# Designing a nanobody against an acyl carrier protein

The target is an acyl carrier protein from Micromonospora.

Target sequence: MPSGETLPPEALLAEVLVAATEVFGKPVKATDNFFDLQGDSLHALELTARLADRLGVDVDLDVILEADDFASLATTIGESLSARNSTRAGS

Starting nanobody, numbered sequentially along its chain: QVQLVESGGGLVQAGGSLRLSCAVSGRLFSGYDMGWFRQAPGKEREFVATIYWVSGRTLYADSVKGRFTISRDTAKNMVFLQMNSLKIEDTALYYCAVLQFSVDPDTGYPIVYDYWGQGTQVTVSS

Every structure and outcome here is a prediction, with no binding experiment behind it.

## Trial 1: V54->K/R57->K

Two residues in the nanobody's CDR2 loop become lysine. V54 rests against target L7 and L55, while R57 forms a salt bridge with target D53.

Predicted affinity falls sharply, and no reliable binding pose emerges. A charge beside two leucines is a plausible cause, though the change at 57 may contribute.

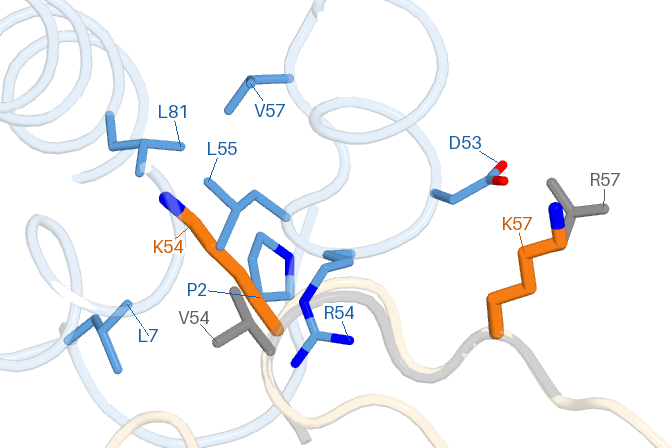
V54->K/R57->K overlaid on the earlier pose, with old side chains in gray, new ones in orange and target residues, including L7, D53 and L55, in blue. Throughout, dashed lines are the polar contacts of just the one model drawn; some don't hold up in repeat predictions, and the text doesn't count them.

## Trial 2: Y109->E/P110->F

In the binder's CDR3 loop, Y109 lies along target P27, V28 and K29, and P110 touches target L17.

With both replaced, predicted affinity falls and the binder's placement becomes uncertain. Losing the tyrosine's flat surface or the proline's rigidity could each explain it.

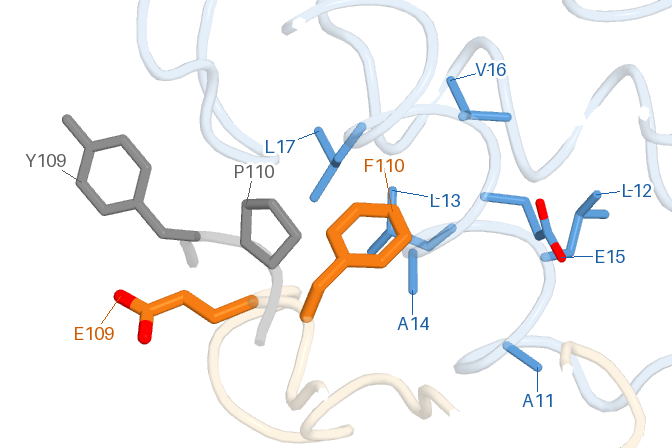
Y109->E/P110->F on the earlier pose, with target A11 through L17.

## Trial 3: V103->F/Y109->S

Binder V103, nestled against target L13, A14 and L17, grows to phenylalanine. Y109, on the target's P27 to K29 loop, shrinks to serine.

The result is a large fall in predicted affinity, without a dependable pose. One substitution may crowd the helix while the other leaves the loop uncovered.

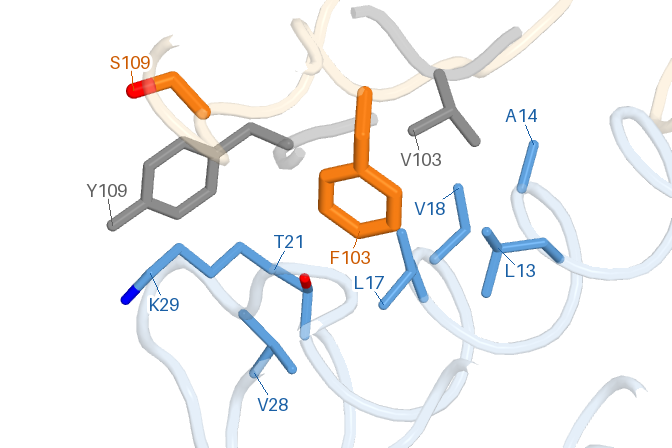
V103->F/Y109->S on the earlier pose, with target L13, A14, L17, V28 and K29.

## Trial 4: G108->R

Binder G108 makes a backbone-to-backbone hydrogen bond with target A30. Arginine adds a long, positive side chain.

Predicted affinity falls steeply. There is no trustworthy pose to inspect, but repulsion from nearby target K29 is one possibility.

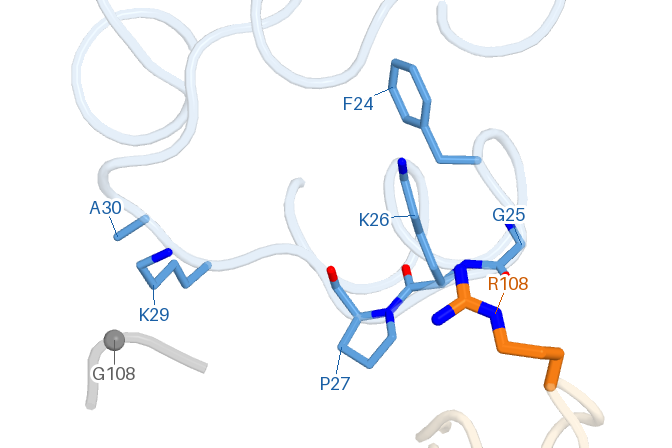
G108->R on the earlier pose, with target K26, P27, K29 and A30.

## Trial 5: W53->Y/V54->Y

Two CDR2 neighbors become tyrosine. W53 has no consistent target contact, while V54 touches target L7 and L55.

Predicted affinity rises greatly, making this the running best. Binder Y53 meets target P2 and E5, hydrogen bonding to the latter, and Y54 keeps both leucine contacts. The gain could come from the new bond, from a ring covering the leucines more fully, or both.

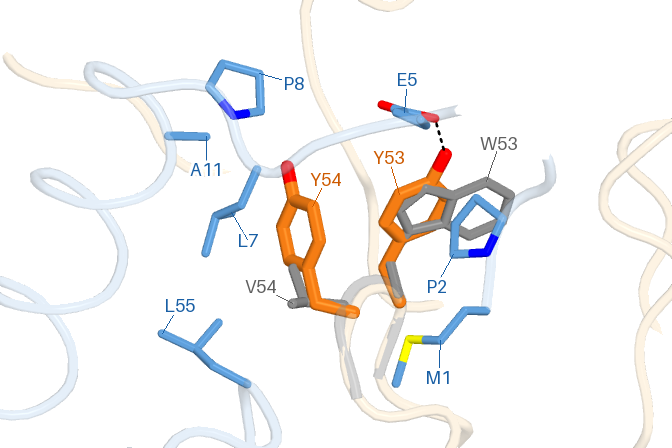
W53->Y/V54->Y with target P2, E5, L7 and L55.

## Trial 6: S55->D/G108->L

Binder S55 hydrogen bonds to the backbone of target D53 and R54 and touches L55, at the end of a helix. G108 holds its backbone bond to target A30.

Against the new running best, predicted affinity falls heavily, and the pose is unresolved. Aspartate cannot donate a hydrogen bond as serine's hydroxyl does, which may matter, but this pair cannot separate the two substitutions.

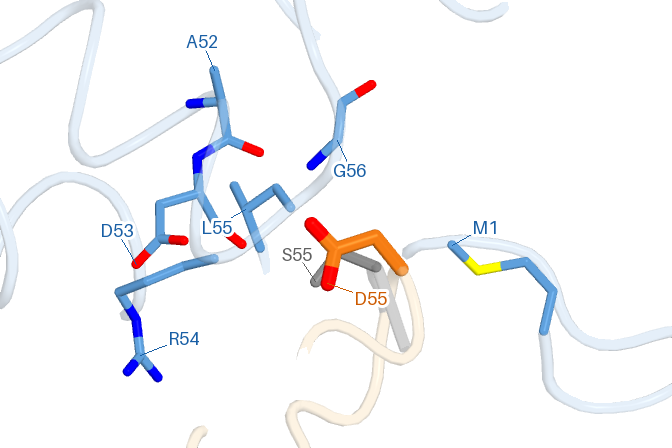
S55->D on the earlier pose, with target D53, R54 and L55.

## Trial 7: S55->Y/G108->D

The same binder positions, bonded to the target's helix end and to A30, now take tyrosine and aspartate.

Predicted affinity falls. D108 keeps the backbone bond and rests against target A30, so glycine is not essential for that bond. Y55 touches target M1, L55 and G56 but loses serine's hydrogen bonds, which seems the likelier cost.

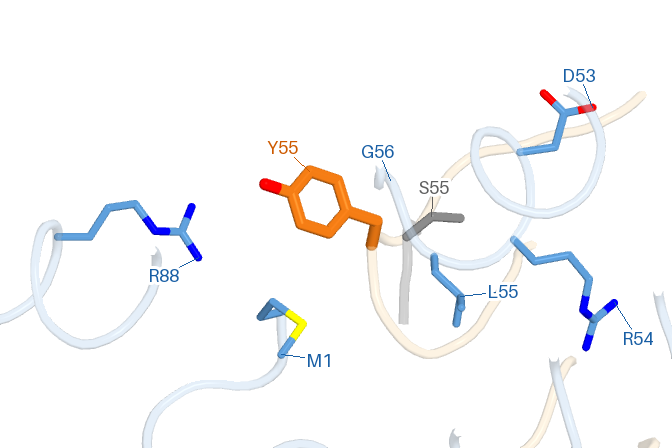
S55->Y with target M1, D53, R54, L55 and G56.

## Trial 8: Y54->Q/G108->D

Glutamine replaces the binder ring lying on target L7 and L55, and aspartate again replaces the glycine bonded to target A30.

This brings a steep fall in predicted affinity and no convincing pose. Since D108 allowed a pose in trial 7, suspicion leans toward glutamine, a polar partner for two greasy leucines.

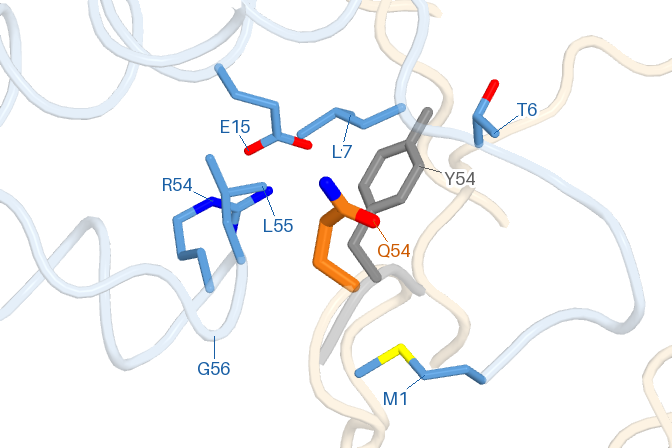
Y54->Q on the earlier pose, with target L7, E15 and L55.

## Trial 9: S55->R

Only binder S55 changes, trading the hydroxyl that bonds to the backbone of target D53 and R54 for a long, charged side chain.

Predicted affinity falls sharply, leaving the binder without a clear placement. Arginine probably cannot reproduce serine's close-range bonds at the helix end.

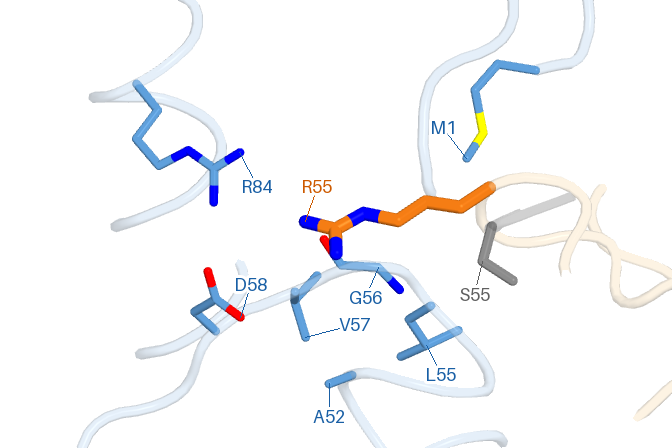
S55->R on the earlier pose, with target A52, L55 and G56.

## Trial 10: Y52->R/S55->L

Binder Y52 leans on target D53 and R54, the same pair whose backbone S55 engages.

Replacing both makes predicted affinity fall a long way, with no reliable pose. Leucine has no hydroxyl to offer, and arginine might repel target R54; either could be responsible.

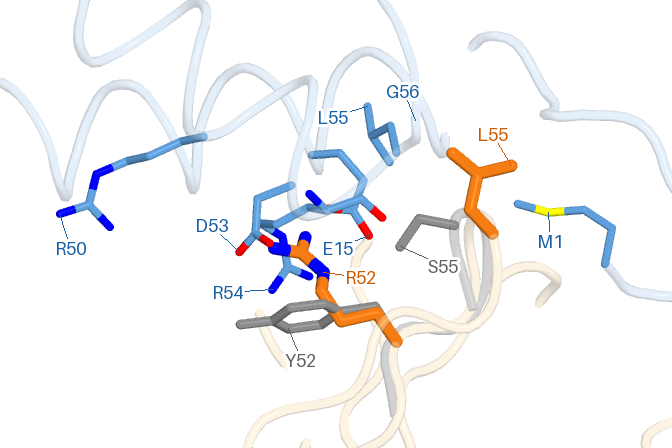
Y52->R/S55->L on the earlier pose, with target D53, R54 and L55.

## Trial 11: Y54->W/P110->Y

Both binder side chains grow. In the running best, Y54 covers target L7 and L55, and P110 touches target L17 and V18.

Predicted affinity falls, and the binder shifts. W54 keeps target L7 but trades L55 for A11 and E15. Y110 meets target A14 and L17 and makes a backbone bond with V28.

Binder R57 gains contacts at the helix end, but Y53 loses its P2 contact and E5 bond, and S55 loses its bond to target D53. The added bulk seems to push CDR2 out of position.

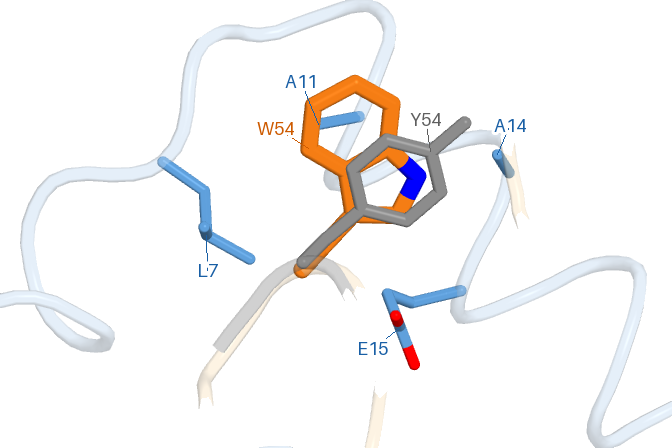
Y54->W, with the old binder overlaid on the new pose, beside target L7, A11, A14 and E15.

## Trial 12: Y54->N/P110->G

Now the same binder positions shrink: Y54, on target L7 and L55, and P110, on target L17 and V18.

A large fall in predicted affinity follows, and the pose is uncertain. Both substitutions remove nonpolar surface, and glycine may also loosen CDR3.

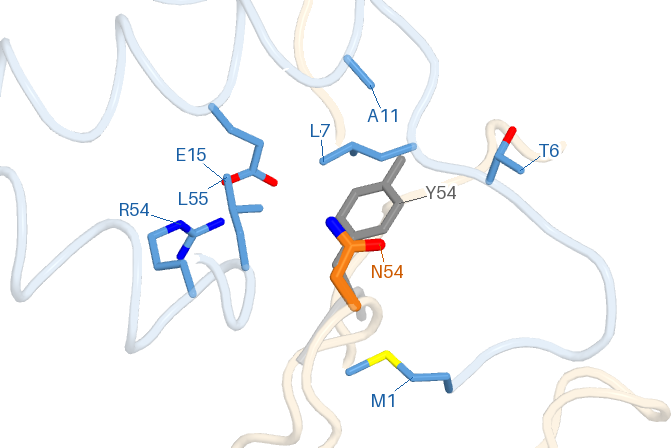
Y54->N on the earlier pose, with target L7, A11 and L55.

## Trial 13: G108->L

Leucine replaces binder G108, the backbone partner of target A30, with no accompanying change.

Predicted affinity rises, and L108 joins Y53 and Y54 in the running best. The A30 bond persists and no new contact appears, so the contacts do not explain the gain. Leucine might steady the loop without the charge that arginine brings. The result also points to S55->D as the problem in trial 6.

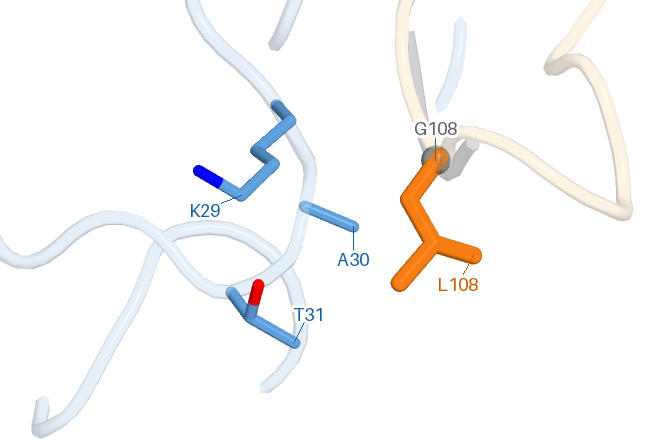
G108->L with target K29, A30 and T31.

## Trial 14: Y109->N

Binder Y109, which spans target P27, V28 and K29, becomes a small, polar asparagine.

Predicted affinity falls far below the running best. N109 only grazes K29, suggesting that the ring's broad coverage of this loop matters. That also fits trials 2 and 3, which both remove it.

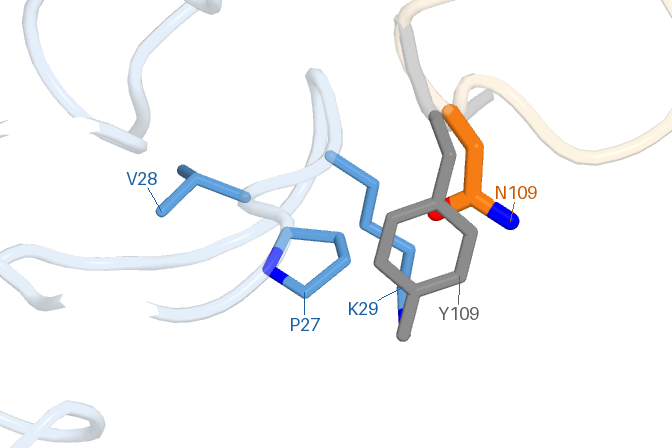
Y109->N with target P27, V28 and K29.

## Trial 15: Y53->F/S55->E

Both binder residues lose a hydroxyl. Y53 no longer has a consistent target contact in the running best, whereas S55 still bonds to target D53 and R54.

Predicted affinity falls greatly, and no dependable pose is found. Glutamate is the likelier cause, since it would offer a negative charge to backbone oxygens that favor a hydrogen bond donor.

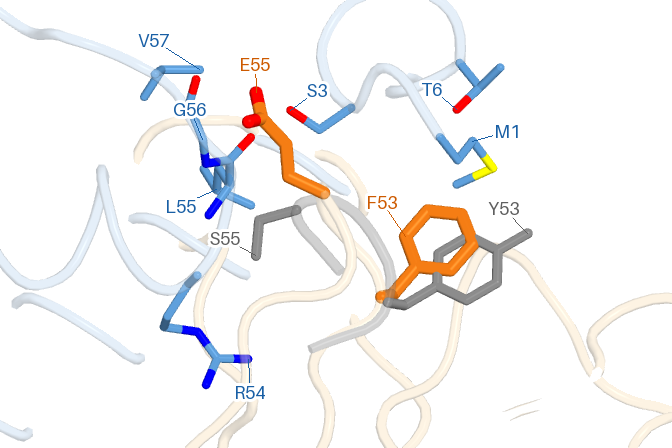
Y53->F/S55->E on the earlier pose, with target M1, S3, R54 and L55.

## Trial 16: L99->R/F101->L

In CDR3, binder L99 has no regular partner on the target, while F101 sits against target E15, V18 and R54.

The pair makes predicted affinity rise, and both substitutions enter the running best. L101 keeps target E15 and V18 and exchanges R54 for A14. R99 makes no lasting contact, and binder Y54 loses a contact it had with E15.

Leucine may fit the helix more neatly, or arginine may complement this acidic target from a distance. Neither is tested alone.

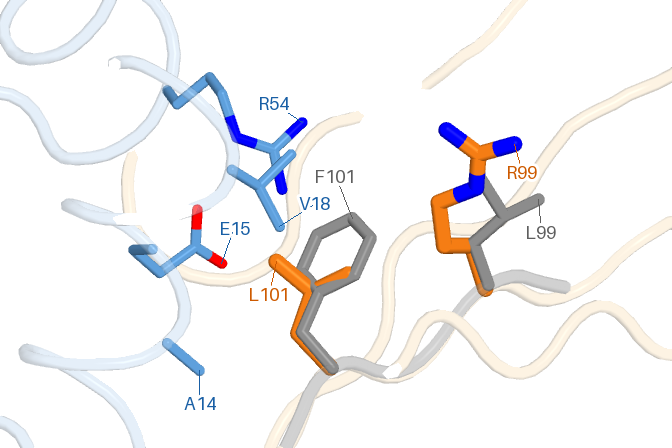
L99->R/F101->L with target A14, E15, V18 and R54.

## Trial 17: S55->Q

Binder S55, bonded to the backbone of target D53 and R54, becomes glutamine, a longer hydrogen bond donor.

Predicted affinity falls steeply as the pose moves. Q55 merely brushes target G4 and N85. Binder Y52 loses target D53, although Y53 reaches target L7 and R57 gains contacts with G56 and the D53 backbone. Being a donor is apparently not enough without serine's short reach.

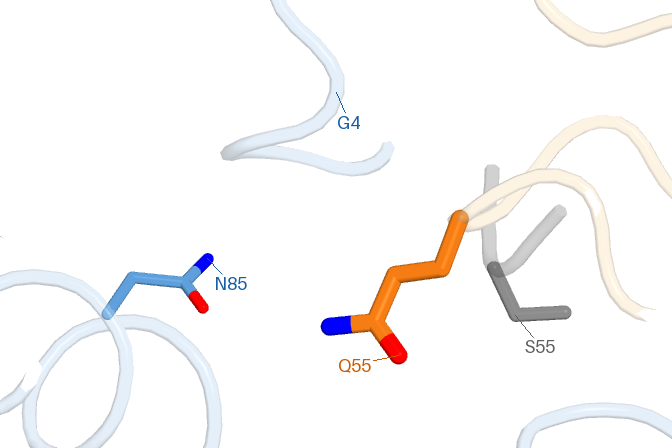
S55->Q, with the old binder overlaid on the new pose, beside target G4 and N85.

## The resulting design

The best design overall comes from trial 16 and carries W53->Y/V54->Y/L99->R/F101->L/G108->L. Its predicted affinity is far above the starting nanobody's, and its interface is modelled with confidence.

Final sequence: QVQLVESGGGLVQAGGSLRLSCAVSGRLFSGYDMGWFRQAPGKEREFVATIYYYSGRTLYADSVKGRFTISRDTAKNMVFLQMNSLKIEDTALYYCAVRQLSVDPDTLYPIVYDYWGQGTQVTVSS

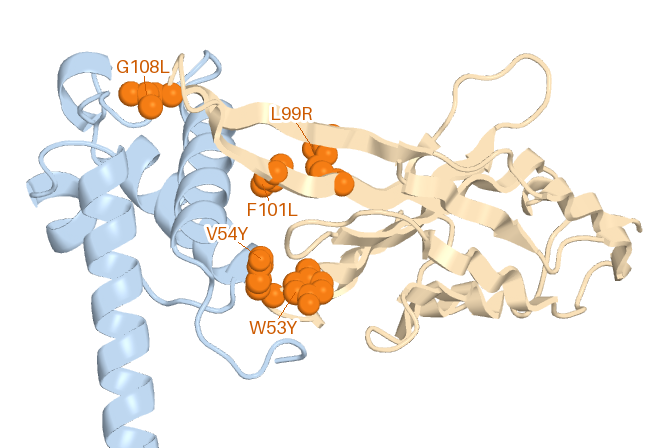
The final complex, with the target in pale blue, the binder in pale orange and side chains that differ from the start as orange spheres.

## What this target wants from a binder

At the target's helix end, D53 to L55, the predictions favor serine at binder position 55, bonded to the backbone. Every variant replacing it fares worse. Around it, binder Y52 supplies a ring, and binder D33 and R57 form salt bridges with target R54 and D53 respectively, though none of these three is tested alone.

Beside target L7 and L55, the favored design has tyrosine at binder 54, introduced together with tyrosine at 53. Along the target helix from L13 to V18, it uses modest nonpolar side chains: L101, V103 and P110, with L101 arriving alongside R99. On the target loop from P27 to A30, the predictions favor tyrosine at binder 109 and leucine at 108.

The clearest things to avoid are replacing binder S55, putting arginine at 108 and swapping Y109 for a small polar residue. Paired substitutions also argue, less firmly, against lysine, glutamine or asparagine at 54, tryptophan there, large rings at 103 or 110, and glycine at 110.